The target is a CENP-V/GFA domain-containing protein from Cysteiniphilum.

Target sequence: MNNTIYTASCLCGDIKINITAEPIAMLNCHCKDCQKWTGCAYEPAVAFNKSDIQLQGQVNFFDKTSDSGSVVSRGSCANCGGSIINKCTAFDHLYILYAGTIDSENFKHTPLAEIYTRSRMNDHCELENTPQYQGALQR

Starting binder sequence: SIFDKFKNIKDRVVMQILILVFPLGDPDEEDYEDAIKYLEEEKNEENKEDVEEAIEILKEILEEVKKRQ

Folding the sequences together gives this model.
Amino acid sequence: MNNTIYTASCLCGDIKINITAEPIAMLNCHCKDCQKWTGCAYEPAVAFNKSDIQLQGQVNFFDKTSDSGSVVSRGSCANCGGSIINKCTAFDHLYILYAGTIDSENFKHTPLAEIYTRSRMNDHCELENTPQYQGALQR
Amino acid sequence: SIFDKFKNIKDRVVMQILILVFPLGDPDEEDYEDAIKYLEEEKNEENKEDVEEAIEILKEILEEVKKRQ
Repeated sequence: MNNTIYTASCLCGDIKINITAEPIAMLNCHCKDCQKWTGCAYEPAVAFNKSDIQLQGQVNFFDKTSDSGSVVSRGSCANCGGSIINKCTAFDHLYILYAGTIDSENFKHTPLAEIYTRSRMNDHCELENTPQYQGALQR
Repeated sequence: SIFDKFKNIKDRVVMQILILVFPLGDPDEEDYEDAIKYLEEEKNEENKEDVEEAIEILKEILEEVKKRQ
């Protein structure tokens, strides 16, 4: 769109995302679901207002219901399978992207916090100068 | 759903606290209690309506979580 400040994409390029505003929040999530979803030590999450995101391409969603009744939907590219987007029903005006999918060289992932650090992989260190929470907000 | 009530929240700090709780993990009772504490600590004259609404919503969700125990 005319006000695009960042773009994001999947590995094959079929998913194309235009981003028109800075993220609301950035964080690193070490929970087991995020590890399984990404295949990485943690998820480098970047939260945007839905209204600031224009997504083109086909996404397959896998849904998982939390104890609160919120459904967390995790999306991958229908062609290459690359992890691209989260959304959830508890906070449905947000899309979560992952820092590694953002193409723009001027984007910087600066997490507010690391969460679910009780599940951090043993060989991974805390990010310096960043609040650490064992659960979502548990210290 | 009860989650629809979050659509009225506009304050950036309140939004950031809620983002830590909801989108990624599966928060437990302590997470909701700590979120309420953080919101109380961040309350000011500019955000008090958003803080009070967020706390009310979190308390309702916490009661639902407790019923499932």

All structures here are computed, and every statement about binding is a prediction drawn from them, not a measurement.

## Step 1: Phe3 and Arg12

What happens on changing the binder's Phe3 to Tyr in helix 1 and Arg12 to Gly in helix 2?

Result: The variant is predicted to bind far worse, so the starting design remains the parent, the best design so far. Phe3 rests against target Ser68, Ser70, Thr89 and Ala90, while Arg12 touches target Ile24 and hydrogen-bonds to the backbone of target Pro23. The variant cannot be placed reliably. The added hydroxyl may crowd its site, or glycine may cost contacts and loosen the helix.

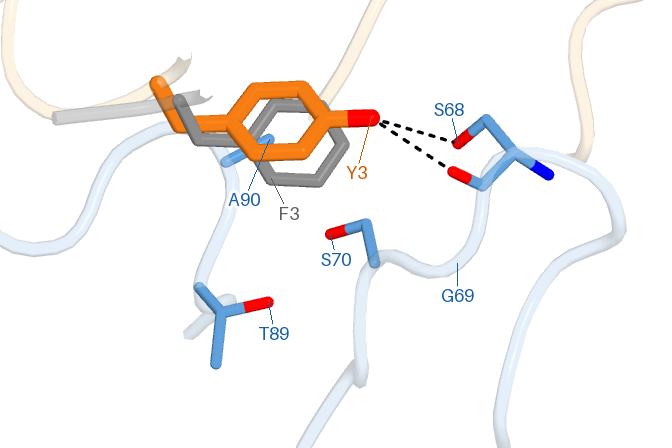
Phe3 to Tyr near target Ser68, Ser70, Thr89 and Ala90, with the old side chain gray, the new one orange and target residues blue. Only one of the repeated predictions is pictured each time, with dashes for its possible hydrogen bonds; some don't hold up in repeat predictions, and the text doesn't count them.

## Step 2: Leu18

How does the binder respond to changing Leu18 to Arg in helix 2?

Result: The predicted effect is strongly negative, and the edit is dropped. Leu18 lies against target Phe91. Where arginine would sit is uncertain, but burying a charge in place of this hydrophobic contact is probably costly.

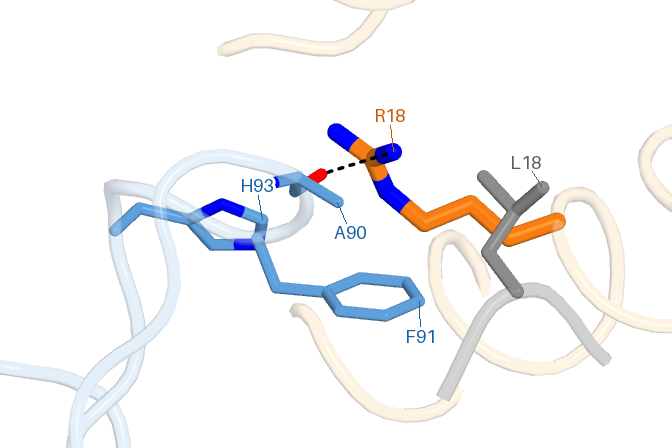
Leu18 to Arg beside target Ala90, Phe91 and His93.

## Step 3: Glu42

What does changing Glu42 to Asn in binder helix 3 do?

Result: It is predicted to impair binding, so the parent stays. Glu42 has no consistent target partner, and the variant's placement is uncertain. The contacts do not explain this outcome.

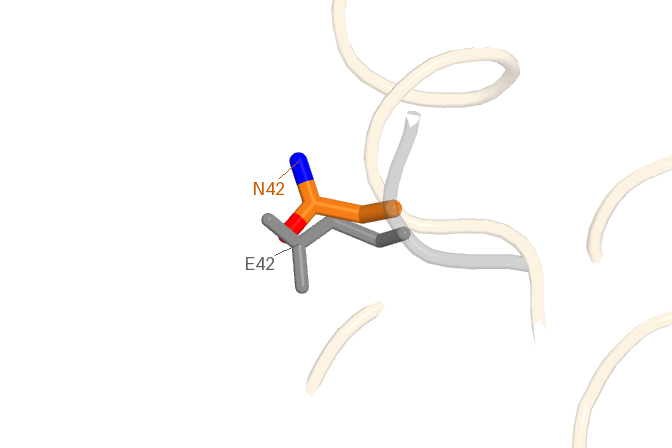
Glu42 to Asn, with no target residue near enough to draw.

## Step 4: Glu30

How does changing Glu30 to Lys in binder helix 3 fare?

Result: The variant is predicted to bind better and becomes the parent. Both side chains touch target Gln138. Elsewhere, binder Asp31 gains contact with target Gly135 and binder Glu41 forms a salt bridge with target Arg139, while binder Met15 leaves target Ile24. The charge reversal may act indirectly, settling helix 3 against the target's C-terminal loop.

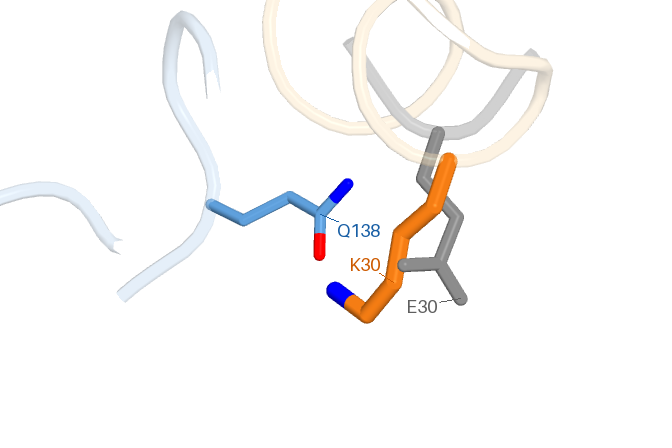
Glu30 to Lys next to target Gln138.

## Step 5: Leu18 and Pro27

What follows from changing the binder's Leu18 to Ala and, in the loop after helix 2, Pro27 to Tyr?

Result: This is a much poorer predicted binder, and neither edit is kept. In the parent, Leu18 meets target Phe91 and Pro27 only grazes target Tyr116; the variant has no dependable bound structure. Alanine may be too short to reach Phe91, or losing proline may slacken the loop.

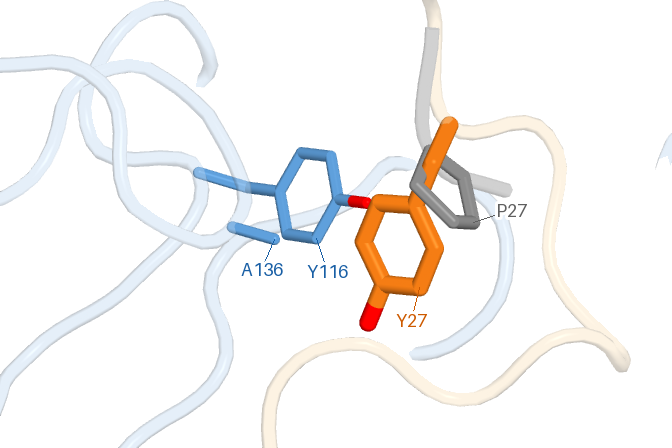
Pro27 to Tyr, overlaid on the parent's pose, near target Tyr116 and Ala136.

## Step 6: Asp28

What is the effect of changing Asp28 to Phe in the same binder loop?

Result: The edit is predicted to impair binding severely and is discarded. Asp28 hydrogen-bonds to target Gln138, which a phenylalanine side chain cannot do. The new contacts are unresolved, but a large nonpolar ring seems ill suited to this polar spot.

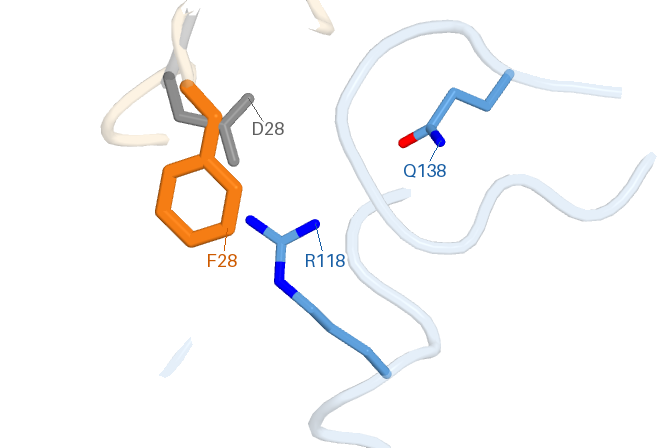
Asp28 to Phe with target Arg118 and Gln138.

## Step 7: Leu20 and Glu41

Suppose the binder changes Leu20 to Glu in helix 2 and Glu41 to Leu in helix 3. What happens?

Result: The predicted effect is large and negative, leaving the parent in place. Leu20 nestles among target Leu27, Leu112 and Leu137, and Glu41 pairs with target Arg139. No reliable arrangement emerges for the variant. A charge among leucines is a plausible cause, although leucine at 41 also cannot form the salt bridge.

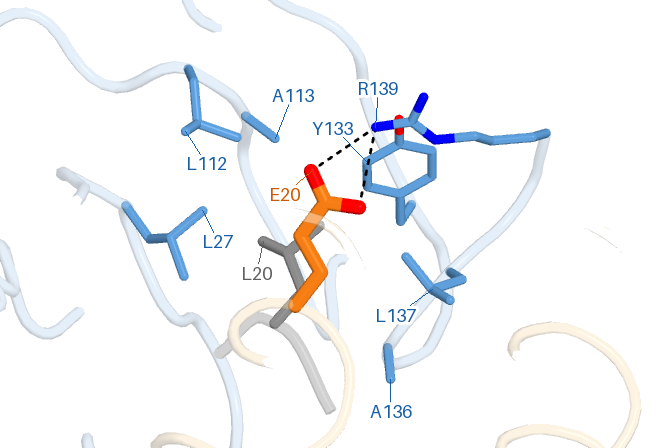
Leu20 to Glu among target Leu27, Leu112, Tyr133 and Leu137.

## Step 8: Asp28 and Glu41

How do the binder edits Asp28 to Glu and Glu41 to Asp turn out?

Result: The variant is predicted to bind worse and is set aside. The longer Glu28 trades the hydrogen bond to target Gln138 for a salt bridge with target Arg118, while the shorter Asp41 loses target Arg139. Both charges are preserved, suggesting that reach matters at one or both positions.

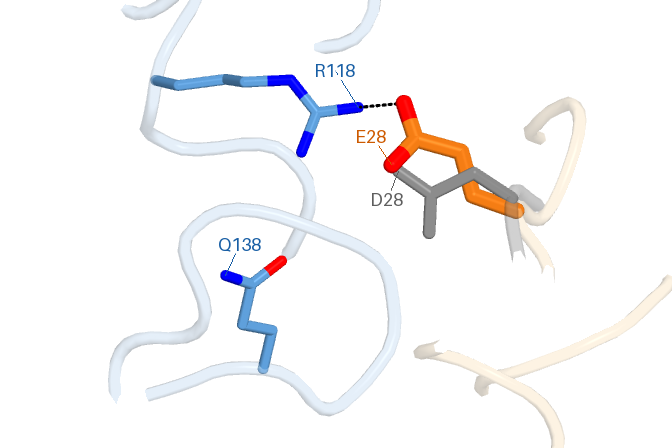
Asp28 to Glu near target Arg118 and Gln138.

## Step 9: Leu20 and Asp26

What comes of changing the binder's Leu20 to Met and its loop residue Asp26 to Asn?

Result: The pair is predicted to improve binding, and both edits carry forward. Met20 keeps target Leu27 and Leu137 and exchanges Leu112 for Tyr133. Asn26 retains the backbone-mediated bonds to target Asp67 and Tyr116, and replaces a close approach of like charges with another hydrogen bond to Asp67. Relieved repulsion may be the benefit, though neither edit is isolated. The gain comes despite losing the salt bridge from binder Glu41 to target Arg139.

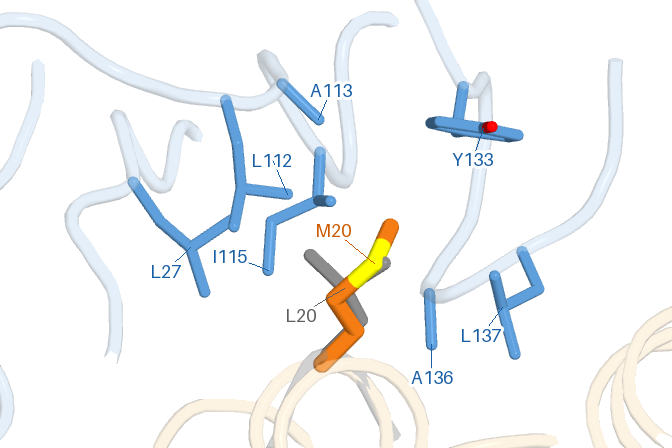
Leu20 to Met beside target Leu27, Leu112, Tyr133 and Leu137.

## Step 10: Phe22 and Gly25

How does the binder fare with Phe22 to Leu in helix 2 and Gly25 to Pro in the loop?

Result: It is predicted to bind much worse, so both edits are dropped. Phe22 contacts target Ala90, while Gly25 just brushes target Cys31 and Tyr116. The variant's position on the target is unclear. Proline may forbid a turn that glycine allows, or the aromatic ring may be missed.

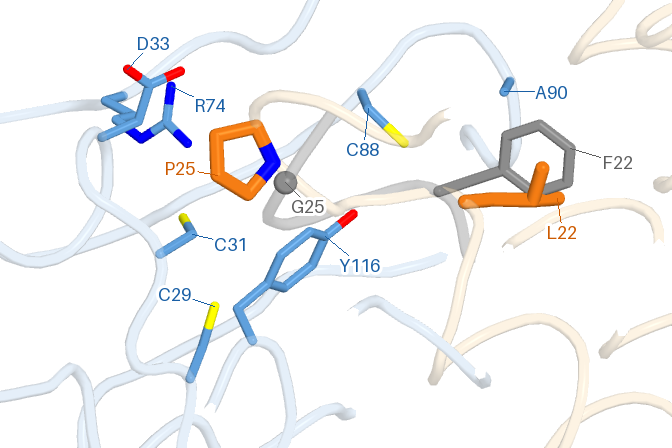
Gly25 to Pro and Phe22 to Leu, overlaid on the parent's pose, near target Cys31, Ala90 and Tyr116.

## Step 11: Met20 and Leu24

What happens with the binder edits Met20 to Leu and, at the start of the loop, Leu24 to Gln?

Result: The predicted effect is negative, and the parent is unchanged. Leu20 gives up target Tyr133. Gln24 still touches target Cys29 and Cys34 and gains a hydrogen bond to target Glu43, but loses contact with target Ala45 and the backbone bond to target Arg74. The new bond apparently does not offset the combined losses.

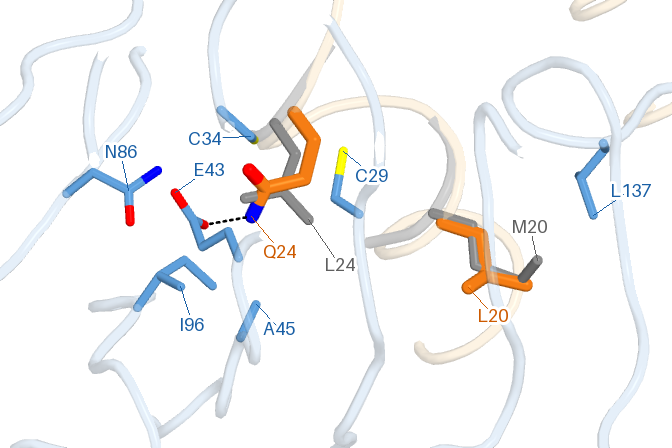
Leu24 to Gln and Met20 to Leu with target Cys29, Cys34, Glu43 and Leu137.

## Step 12: Pro23 and Leu24

What happens with the binder edits Pro23 to Leu, at the end of helix 2, and Leu24 to Tyr?

Result: This is a better predicted binder and the new parent. Leu23 contacts target Ile96, as proline did. Tyr24 keeps target Cys29 and Cys34 and loses Ala45 and Arg74, but now lies against target Glu43 and Val72 and hydrogen-bonds to Glu43 and Asn86. A ring with a polar tip may fill this mixed pocket more fully than glutamine, though Leu23 could also contribute.

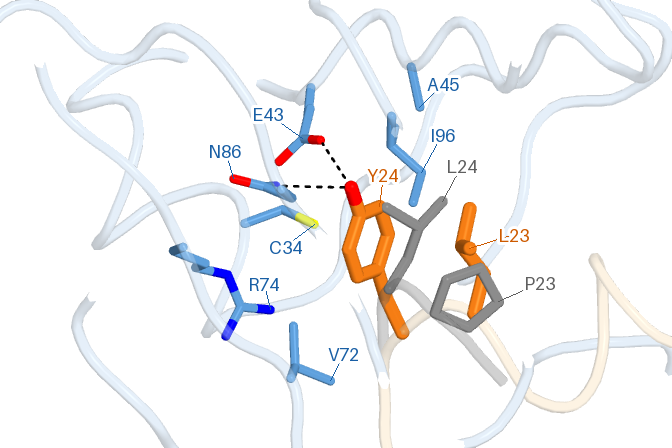
Leu24 to Tyr and Pro23 to Leu among target Glu43, Val72, Asn86 and Ile96.

## Step 13: Phe6 and Ile19

What does the binder gain or lose from Phe6 to Leu in helix 1 and Ile19 to Val in helix 2?

Result: The edits are predicted to impair binding greatly and are not kept. Leu6 still touches target Phe91 and adds Ala90. Ile19 spans target Ala25, Phe91 and Leu94, whereas valine reaches only Phe91. Hydrogen bonds from binder Gly25 and Asn26 to target Ser66 also disappear. An underfilled hydrophobic site at 19 is a reasonable suspect, but the edits are not tested separately.

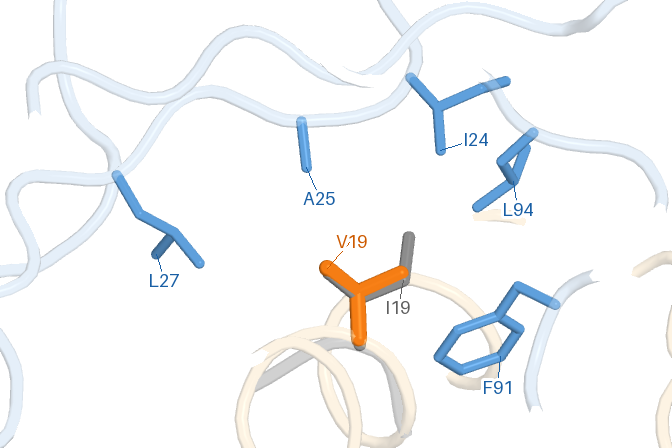
Ile19 to Val near target Ala25, Phe91 and Leu94.

## Step 14: Phe6 and Ile61

How does the binder respond to Phe6 to Met together with Ile61 to Val in helix 4?

Result: The predicted effect is positive, and both edits enter the parent. Met6 preserves the contact with target Phe91, and Val61 settles against target Ser68, which isoleucine only skimmed. Either may allow a closer fit. The same bonds to target Ser66 vanish as in step 13, so their loss alone is unlikely to explain that step.

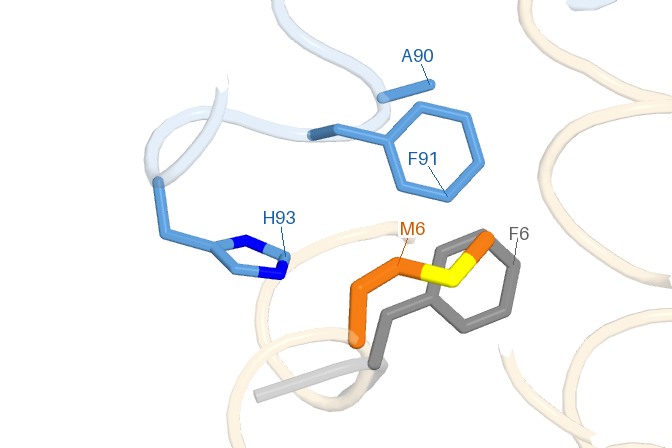
Phe6 to Met beside target Ala90, Phe91 and His93.

## Step 15: Ile19 and Tyr38

What follows from changing the binder's Ile19 to Gly and, in helix 3, Tyr38 to Trp?

Result: The variant is a far poorer predicted binder, and the parent stands. Ile19 covers target Ala25, Phe91 and Leu94; Tyr38 leans on target Tyr133 and Leu137 and hydrogen-bonds to the latter's backbone. No trustworthy complex emerges. Glycine removes the side chain at 19, fitting the idea that this site needs bulk, but tryptophan may also be too large for its place.

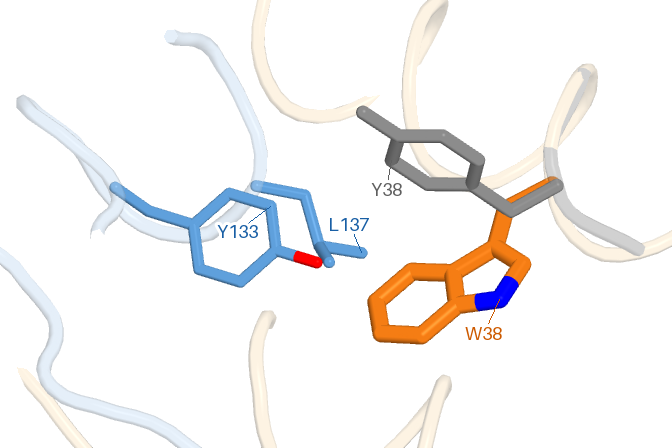
Tyr38 to Trp, overlaid on the parent's pose, with target Tyr133 and Leu137.

## Step 16: Asp28 and Ala35

How do the binder edits Asp28 to Ser and, in helix 3, Ala35 to Arg turn out?

Result: Their predicted effect is strongly negative, so neither is retained. Asp28 bonds to target Gln138, and Ala35 makes only glancing contact with target Leu137. The variant's contacts are uncertain. Serine may fall short of Gln138, or arginine may crowd the hydrophobic surface at Leu137.

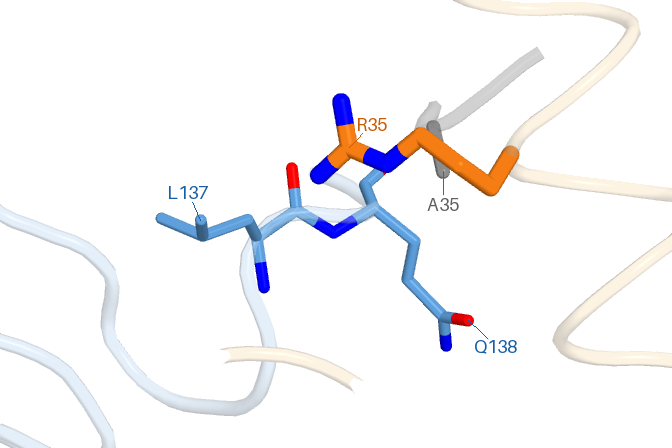
Ala35 to Arg near target Leu137 and Gln138.

## Step 17: Asn26

What does changing Asn26 to Trp in the binder loop do?

Result: The variant is predicted to bind worse, and Asn26 stays. Tryptophan keeps the backbone bond to target Tyr116 and adds contacts with target Cys31 and Lys32. It still touches target Asp67 but no longer hydrogen-bonds to its backbone, a bond that may be worth more than the extra surface.

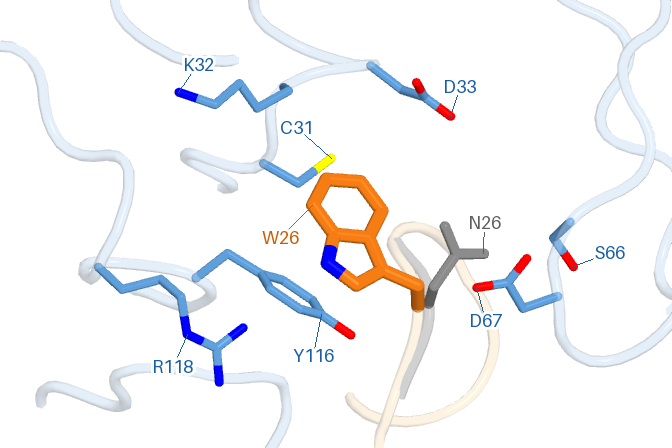
Asn26 to Trp with target Cys31, Lys32, Asp67 and Tyr116.

## What this target wants

The best design overall is predicted to bind far better than the start, and its interface is modelled with confidence. It carries Phe6 to Met, Leu20 to Met, Pro23 to Leu, Leu24 to Tyr, Asp26 to Asn, Glu30 to Lys and Ile61 to Val.

Final binder sequence: SIFDKMKNIKDRVVMQILIMVFLYGNPDEKDYEDAIKYLEEEKNEENKEDVEEAIEILKEVLEEVKKRQ

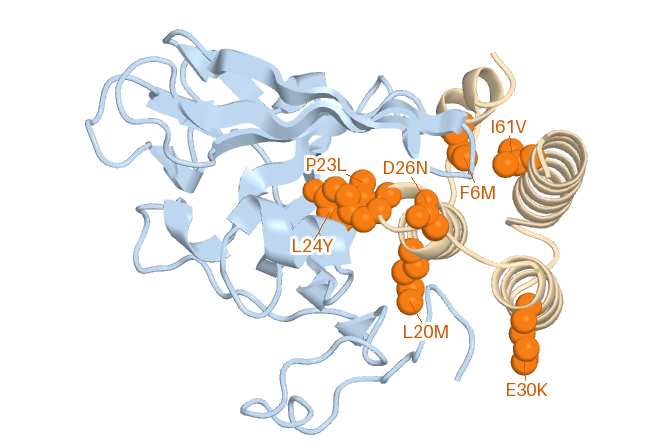
The final complex, with the target pale blue, the binder pale orange and side chains that differ from the start as orange spheres.

The predictions favor hydrophobic side chains on two patches: binder Met6, Met15, Leu18, Ile19 and Phe22 around target Phe91, and binder Met20, Val21 and Tyr38 around target Leu137. In the binder loop, they favor tyrosine at 24 for target Glu43 and Asn86, a neutral amide at 26 beside target Asp67, and aspartate at 28 for target Gln138. Binder Asp31 hydrogen-bonds to the target's C-terminal loop, and lysine is preferred to glutamate at binder position 30, the only gain traced to a single edit.

The predictions argue against charges in the hydrophobic patches and large aromatic rings at binder positions 26 and 28. Less certainly, because the edits come in pairs, they also discourage shrinking binder Leu18 or Ile19, removing the Arg12 side chain, or putting proline at 25.